Mutating a minibinder against a Bacillaceae cupin type-2 domain-containing protein

Target sequence: MKIYKFSKEHGKKVERYQSYLATYVKMAQTNKAATIGFMYIEREGTVGYHEAPIPQLFIVVEGEGWVTGENQKRIPIKRGEAALWEKGEWHTSGSAEGMTAIVIQSEVLHPEEFMEVKEHA

Starting binder, 89 residues: NEDVAWSEPAQALAKEAHREILGFFRRRAERGEPPDDESLREALALIDRIIAEYRARSTVSPEEIADAREQLVGLARALARNGPDQPPV

The site combines target strand residues, including Met39, His50, Glu51, Trp90 and Gln105, with loops carrying Tyr49, Pro53 and Glu70 through Arg74. The binder meets it with its N-terminal loop, helices 1 and 3, and its C-terminal tail. All structures here are predictions, and the binding outcomes are computed from them, not measured.

Each step mutates the incumbent, the best design so far. Mutated residues always belong to the binder, and the partners they touch belong to the target.

Step 1. Asp3 grazes Lys73 and Arg74, Gln11 in helix 1 rests against Glu70 and Asn71, and the binder's own Glu70 has no steady partner. Is predicted binding better after Asp3 to Asn, Gln11 to Leu and Glu70 to Arg? Result: Better, yes, and this becomes the incumbent. The new residues keep the same partners, while binder Ala14 eases off Tyr49, so the contacts do not explain the gain.

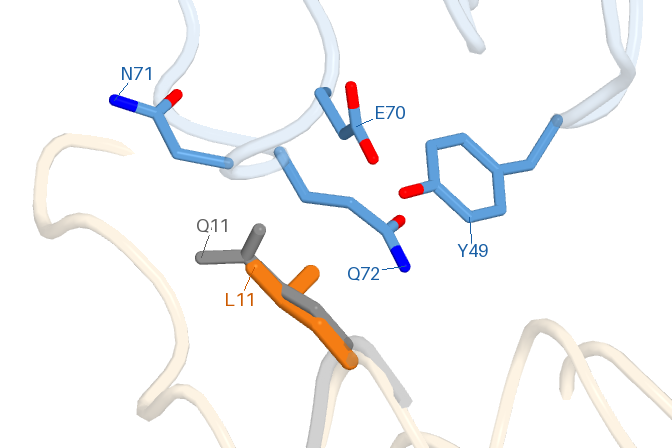
Gln11 to Leu beside target Tyr49, Glu70, Asn71 and Gln72, with the old side chain gray, the new one orange and the target blue. In every panel, a dashed line is a polar contact in that particular model; the text follows the consensus of the predictions, so the two can differ.

Step 2. Arg19 in helix 1 leans on Trp90, and Pro88 in the tail meets Pro53 while its backbone hydrogen-bonds to Gln105. Is it correct that Arg19 to Tyr with Pro88 to Phe outperforms the incumbent? Result: No, predicted binding is on par, and the incumbent stays. Tyr19 keeps Trp90 and hydrogen-bonds to Glu51, and Phe88 retains proline's contacts. Both positions appear to tolerate aromatic rings.

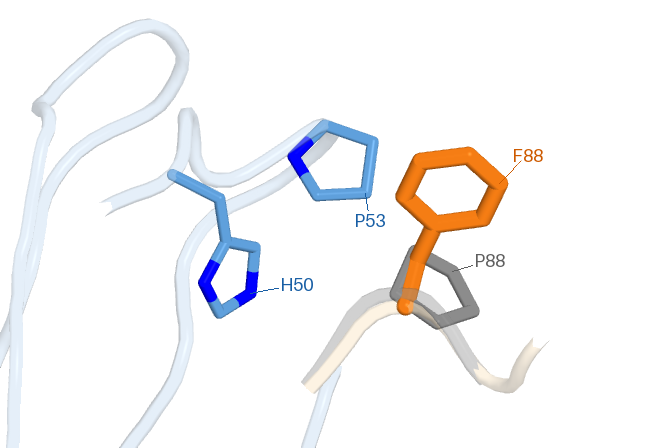
Pro88 to Phe beside target His50 and Pro53.

Step 3. Ala5 sits against Asn71, His18 in helix 1 against Tyr49 and Trp90, and Ser58 has no steady partner. Should I expect Ala5 to Ser, His18 to Gln and Ser58 to Ala to boost binding? Result: No, expect a decline. Ser5 hydrogen-bonds to Asn71, and Gln18 keeps Trp90 but trades packing against Tyr49 for a bond to its backbone. The new bonds may not repay the cost of stripping water from polar groups.

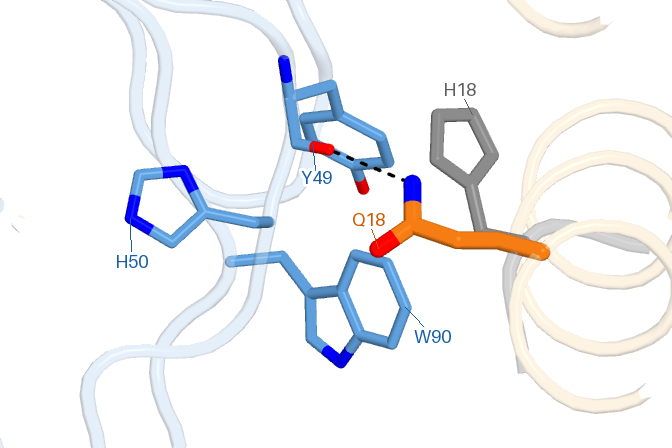
His18 to Gln beside target Tyr49, His50 and Trp90.

Step 4. Val4 in the N-terminal loop brushes Gln72 and Lys73, while Pro88 contacts Pro53 and Gln105. Do Val4 to Tyr and Pro88 to Arg leave affinity unchanged? Result: No, predicted affinity increases, and both are carried forward. Tyr4 touches only lightly, and Arg88 keeps proline's contacts. Binder Asn3 takes over Arg74 from Glu2, and binder Gln71 reaches Tyr49. Arginine may suit the nearby negative charge of target Glu51, though neither mutation is tested alone.

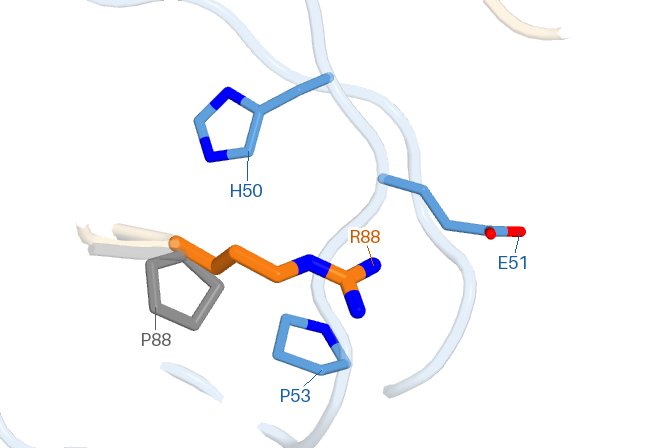
Pro88 to Arg beside target His50, Glu51 and Pro53.

Step 5. Glu2 now lacks a steady partner, as do Glu16 in helix 1 and Tyr54 in helix 2. Would the variant with Glu2 to Arg, Glu16 to Asp and Tyr54 to His bind the target better or worse than the incumbent? Result: Neither; the prediction is about the same, and the incumbent stays. None of the replacements engages the target. Binder His18 and Gln71 lose contacts with Tyr49, at no evident cost.

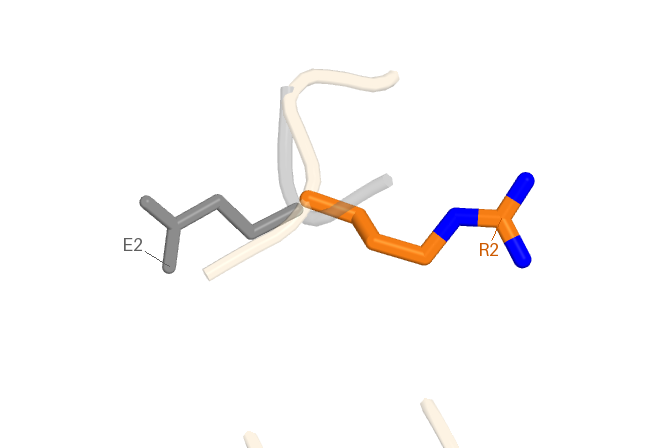
Glu2 to Arg, with no target residue close enough to draw.

Step 6. Asn3 hydrogen-bonds to the Arg74 backbone, Tyr4 skims the same loop, and Val89 rests on Met39 with its backbone bonded to His50. Do Asn3 to Lys, Tyr4 to Lys and Val89 to Ile make a gain-of-binding variant? Result: No, it is predicted to lose binding. Ile89 keeps valine's contacts, but Lys3 releases Arg74, which binder Glu2 recovers. The lysines may be repelled by target Lys73 and Arg74.

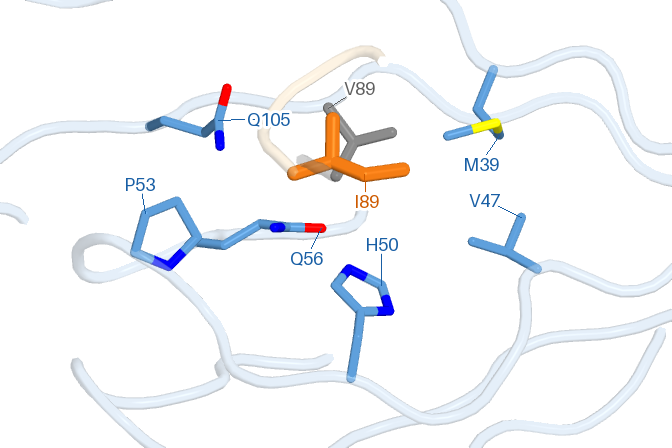
Val89 to Ile beside target Met39, His50, Gln56 and Gln105.

Step 7. Trp6 lies against Gln72 and bonds backbone to backbone with Asn71. Lys15 in helix 1 forms a salt bridge with Glu70 and leans on Trp90. Is binding better after Trp6 to Ala and Lys15 to His? Result: No, it is predicted to be far worse, with no reliable bound arrangement. Alanine gives up a broad packing surface, and the shorter, mostly neutral histidine probably cannot sustain the salt bridge.

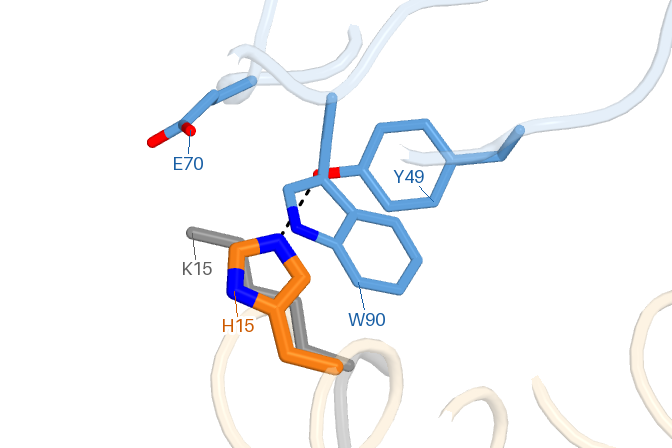
Lys15 to His beside target Tyr49, Glu70 and Trp90.

Step 8. Ala5 touches Asn71, Lys15 pairs with Glu70, and Arg88 contacts Pro53 and Gln105. Is it correct that a variant with Ala5 to Val, Lys15 to Glu and Arg88 to Gln outperforms the incumbent? Result: No, it is predicted to underperform badly. Its placement is uncertain, but repulsion between Glu15 and target Glu70 is a plausible contributor.

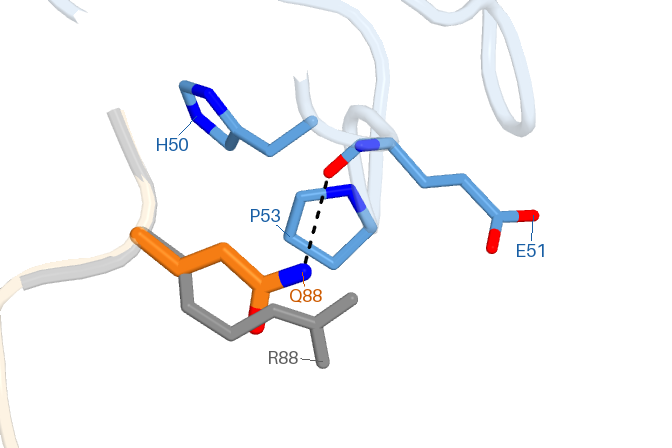
Arg88 to Gln beside target His50, Glu51 and Pro53.

Step 9. Glu20 in helix 1 and Gly74 in helix 3 make no lasting target contact. Should I expect Glu20 to Arg and Gly74 to Ala to boost binding? Result: No, expect no real change, and neither is kept. Both positions stay outside the interface, which probably explains their tolerance.

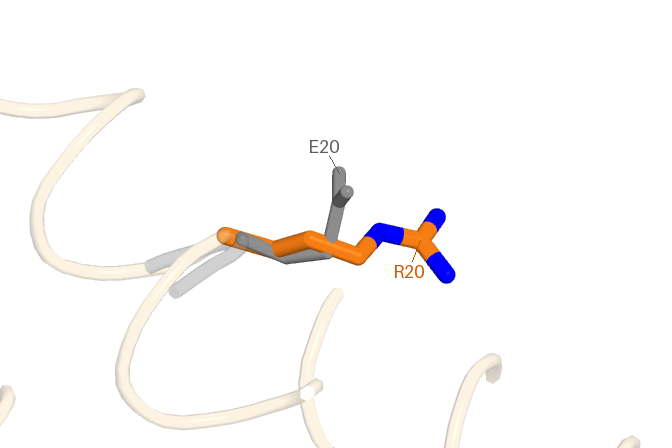
Glu20 to Arg, with no target residue near enough to show.

Step 10. Asn3 holds Arg74, and Leu11 fits against Glu70 and Asn71. Do Asn3 to Phe and Leu11 to Phe leave affinity intact? Result: No, predicted affinity drops sharply, and no dependable complex emerges. Phenylalanine's side chain cannot hydrogen-bond as asparagine's does, and a ring at position 11 may crowd the target loop.

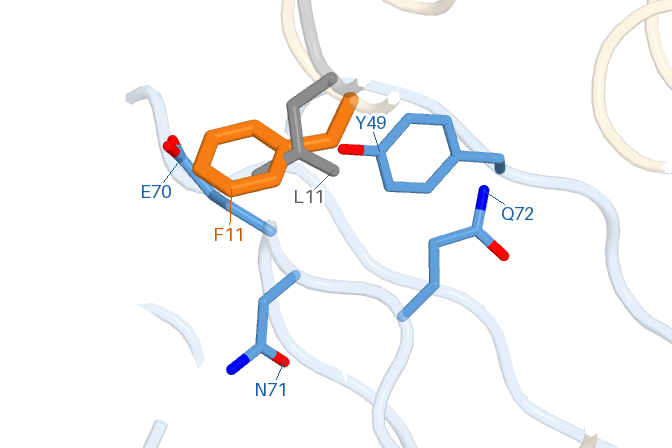
Leu11 to Phe beside target Tyr49, Glu70, Asn71 and Gln72.

Step 11. Along helix 1, Leu11 meets Glu70 and Asn71, Ala14 grazes Tyr49 and Gln72, and His18 contacts Tyr49 and Trp90. Would the variant with Leu11 to Phe, Ala14 to Asp and His18 to Lys bind the target better or worse than the incumbent? Result: Far worse, by prediction. The binder cannot be placed reliably. Added bulk and charge may fit poorly on this closely packed helix face.

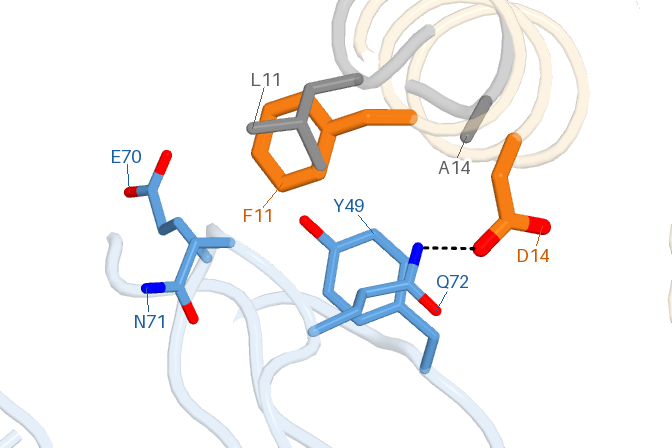
Leu11 to Phe and Ala14 to Asp beside target Tyr49, Glu70, Asn71 and Gln72.

Step 12. Ala14 lightly touches Tyr49 and Gln72, while Ala45 in helix 2 and Thr59 in a loop lack steady partners. Do Ala14 to Gly, Ala45 to Glu and Thr59 to Pro make a gain-of-binding variant? Result: No, the computed loss is large. None of the new residues holds the target. Binder His18 and Gln71 lose contacts with Tyr49 and Asn3 loosens on Arg74, though Val89 gains a backbone bond to Gln56. Glycine may destabilize helix 1, or the other mutations may disturb the fold.

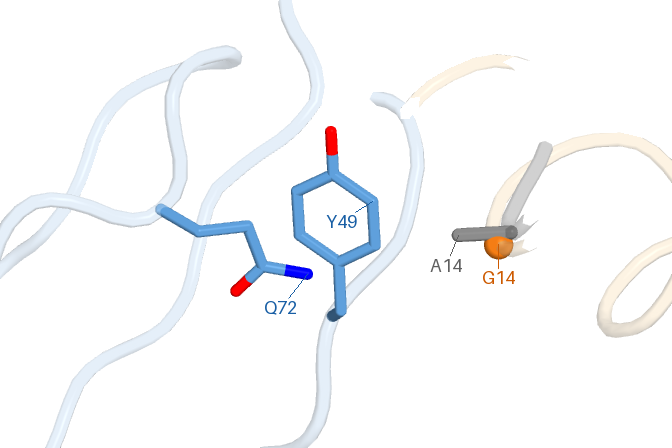
Ala14 to Gly beside target Tyr49 and Gln72.

Step 13. Tyr4 skims Asn71 through Lys73, Ala14 brushes Tyr49 and Gln72, and Arg88 contacts Pro53 and Gln105. Is binding better after Tyr4 to Leu, Ala14 to Asn and Arg88 to Glu? Result: No, modelled binding is much worse. These positions keep similar contacts, but the surrounding interface shifts as in step 12. Asn14 may unsettle the helix, and Glu88 may be repelled by target Glu51.

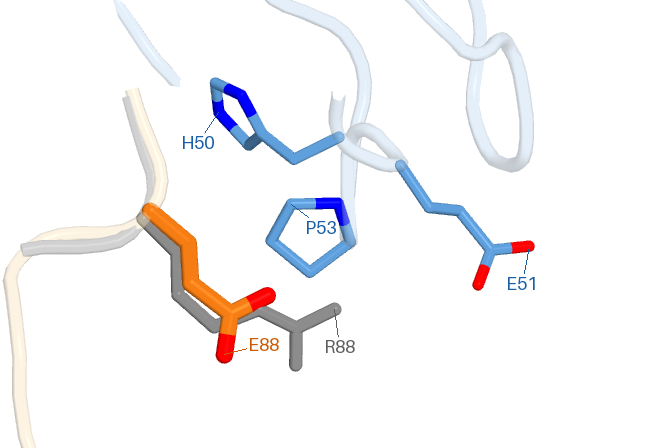
Arg88 to Glu beside target His50, Glu51 and Pro53.

Step 14. Ala5 rests on Asn71, Ala14 grazes Tyr49, and Gln71 in helix 3 touches Tyr49 and hydrogen-bonds to Gln72. Is it correct that Ala5 to Leu, Ala14 to Ile and Gln71 to Arg improve on the incumbent? Result: No, predicted binding falls far short, with no trustworthy docked position. Every replacement is larger, which suggests crowding.

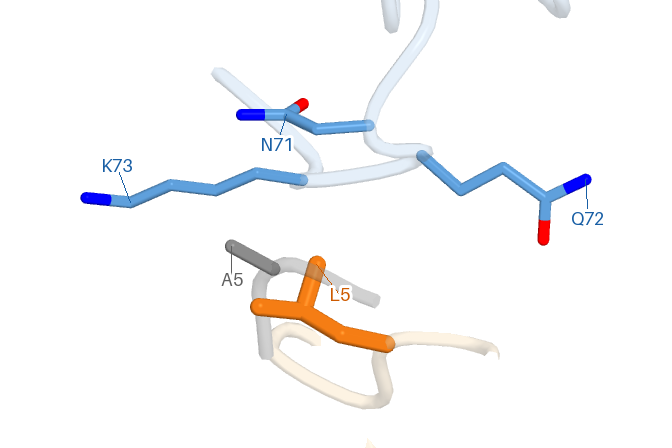
Ala5 to Leu beside target Asn71, Gln72 and Lys73.

Step 15. Ala5 adjoins Asn71, Ala14 lies near Tyr49 and Gln72, and Val89 nestles against Met39. Should I expect Ala5 to Phe, Ala14 to Val and Val89 to Ala to boost binding? Result: No, expect a steep decline. The bound geometry is unresolved. Positions 5 and 14 may be overfilled, while Ala89 offers target Met39 less hydrophobic surface.

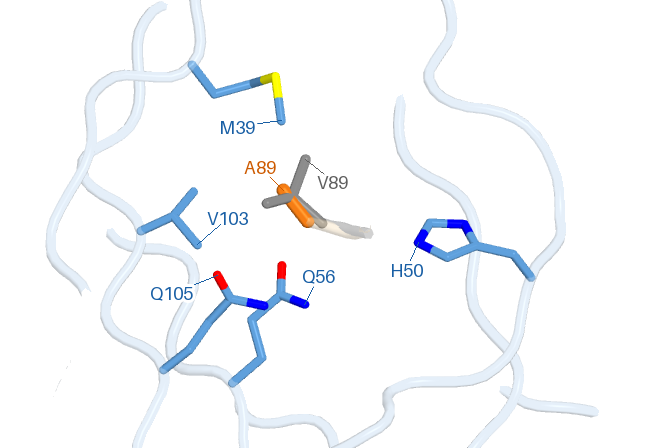
Val89 to Ala beside target Met39, His50, Gln56, Val103 and Gln105.

Step 16. Ala5 meets Asn71, Lys15 engages Glu70 and Trp90, and Val89 contacts Met39 and His50. Do Ala5 to Leu, Lys15 to Glu and Val89 to Leu leave affinity intact? Result: No, computed affinity falls greatly, without a convincing bound structure. As in step 8, bulk at position 5 accompanies charge reversal at 15, and either could be responsible.

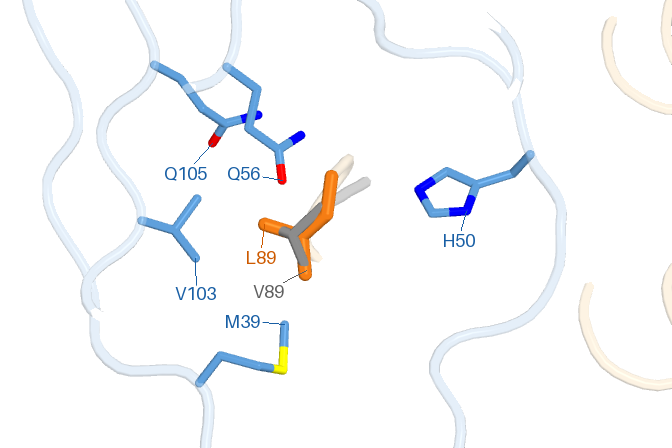
Val89 to Leu beside target Met39, His50, Gln56, Val103 and Gln105.

Step 17. Trp6 holds Asn71 and Gln72, His18 lies against Tyr49 and Trp90, and Val89 touches Met39. Would the variant with Trp6 to Asn, His18 to Lys and Val89 to Ile bind the target better or worse than the incumbent? Result: Much worse in the prediction, and the contacts cannot be read reliably. Losing Trp6 and introducing Lys18 both echo earlier large losses, making them the likelier causes.

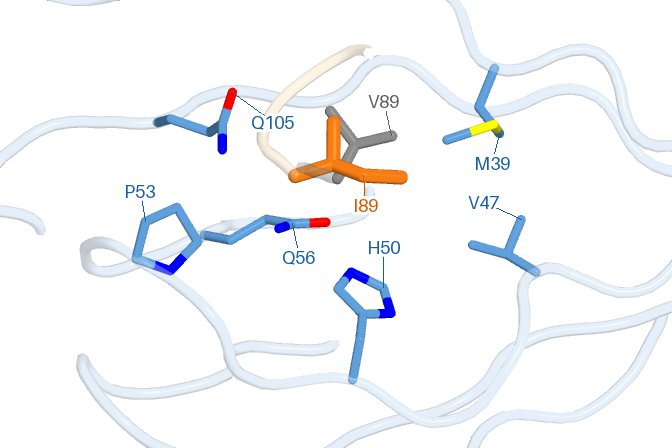
Val89 to Ile beside target Met39, Val47, His50 and Pro53.

Step 18. Leu11 sits against Glu70 and Asn71, His18 contacts Tyr49 and Trp90, and Pro35 in a loop has no steady partner. Do Leu11 to Gln, His18 to Asn and Pro35 to Gly make a gain-of-binding variant? Result: Yes, it gains predicted binding and becomes the incumbent. The restored Gln11 keeps leucine's partners, and Asn18 retains Trp90 and the bond to the Tyr49 backbone. Binder Ala14 now packs against Tyr49, while positions 18 and 71 no longer do. A compact amide may seat the helix better than Gln18 in step 3, but no mutation is isolated.

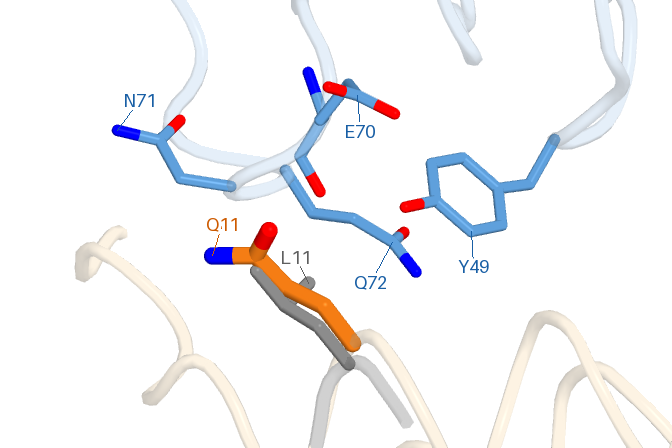
Leu11 to Gln beside target Tyr49, Glu70, Asn71 and Gln72.

Step 19. Asn3 hydrogen-bonds to the Arg74 backbone, and Gln71 to Gln72. Is binding better after Asn3 to Ala and Gln71 to His? Result: No, it is predicted to be far worse. Ala3 only brushes Lys73 and Arg74, His71 has no steady partner, and binder Ala5 loses contact with Lys73. The missing hydrogen bonds probably loosen the grip on this target loop.

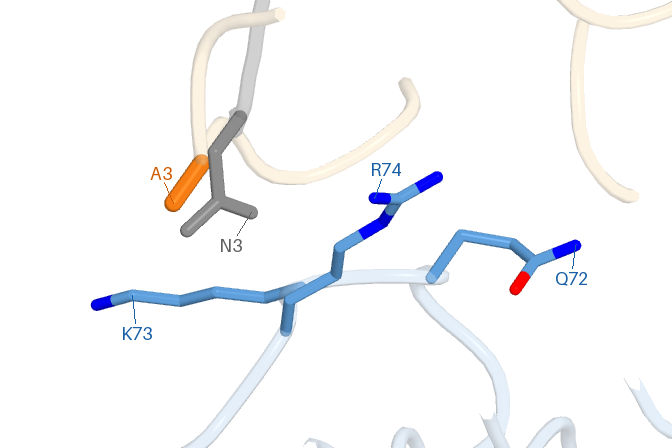
Asn3 to Ala beside target Gln72, Lys73 and Arg74.

The best design comes from step 18 and is predicted to bind far better than the start. It carries Asp3 to Asn, Val4 to Tyr, His18 to Asn, Pro35 to Gly, Glu70 to Arg and Pro88 to Arg.

Final sequence: NENYAWSEPAQALAKEANREILGFFRRRAERGEPGDDESLREALALIDRIIAEYRARSTVSPEEIADARRQLVGLARALARNGPDQPRV

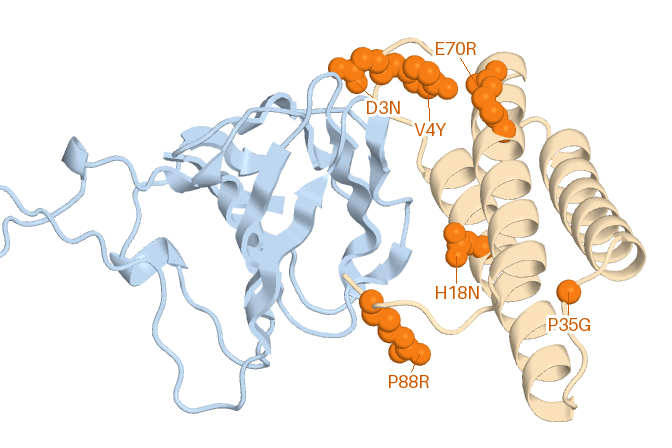
The whole final complex, with the target pale blue, the binder pale orange and side chains that differ from the start as orange spheres.

What does this target want from a binder? Because the mutations come in groups, preferences at single positions are inferences. Along the target loop from Glu70 to Arg74, the predictions favor hydrogen-bonding amides at binder positions 3 and 71, a small Ala5, a broad Trp6, and Gln or Leu at 11. Against target Tyr49 and Trp90, they favor Ala14 and a compact, neutral Asn18, with Lys15 and Arg19 pairing with target Glu70 and Glu51. In the tail, they favor Arg88 against target Pro53 and hydrophobic Val89 against target Met39.

The predictions disfavor designs that enlarge Ala5, replace Trp6, Ala14 or Lys15, or remove the amides at 3 and 71. They also weigh against Phe at 11, Lys at 3, 4 or 18, and Glu at 88.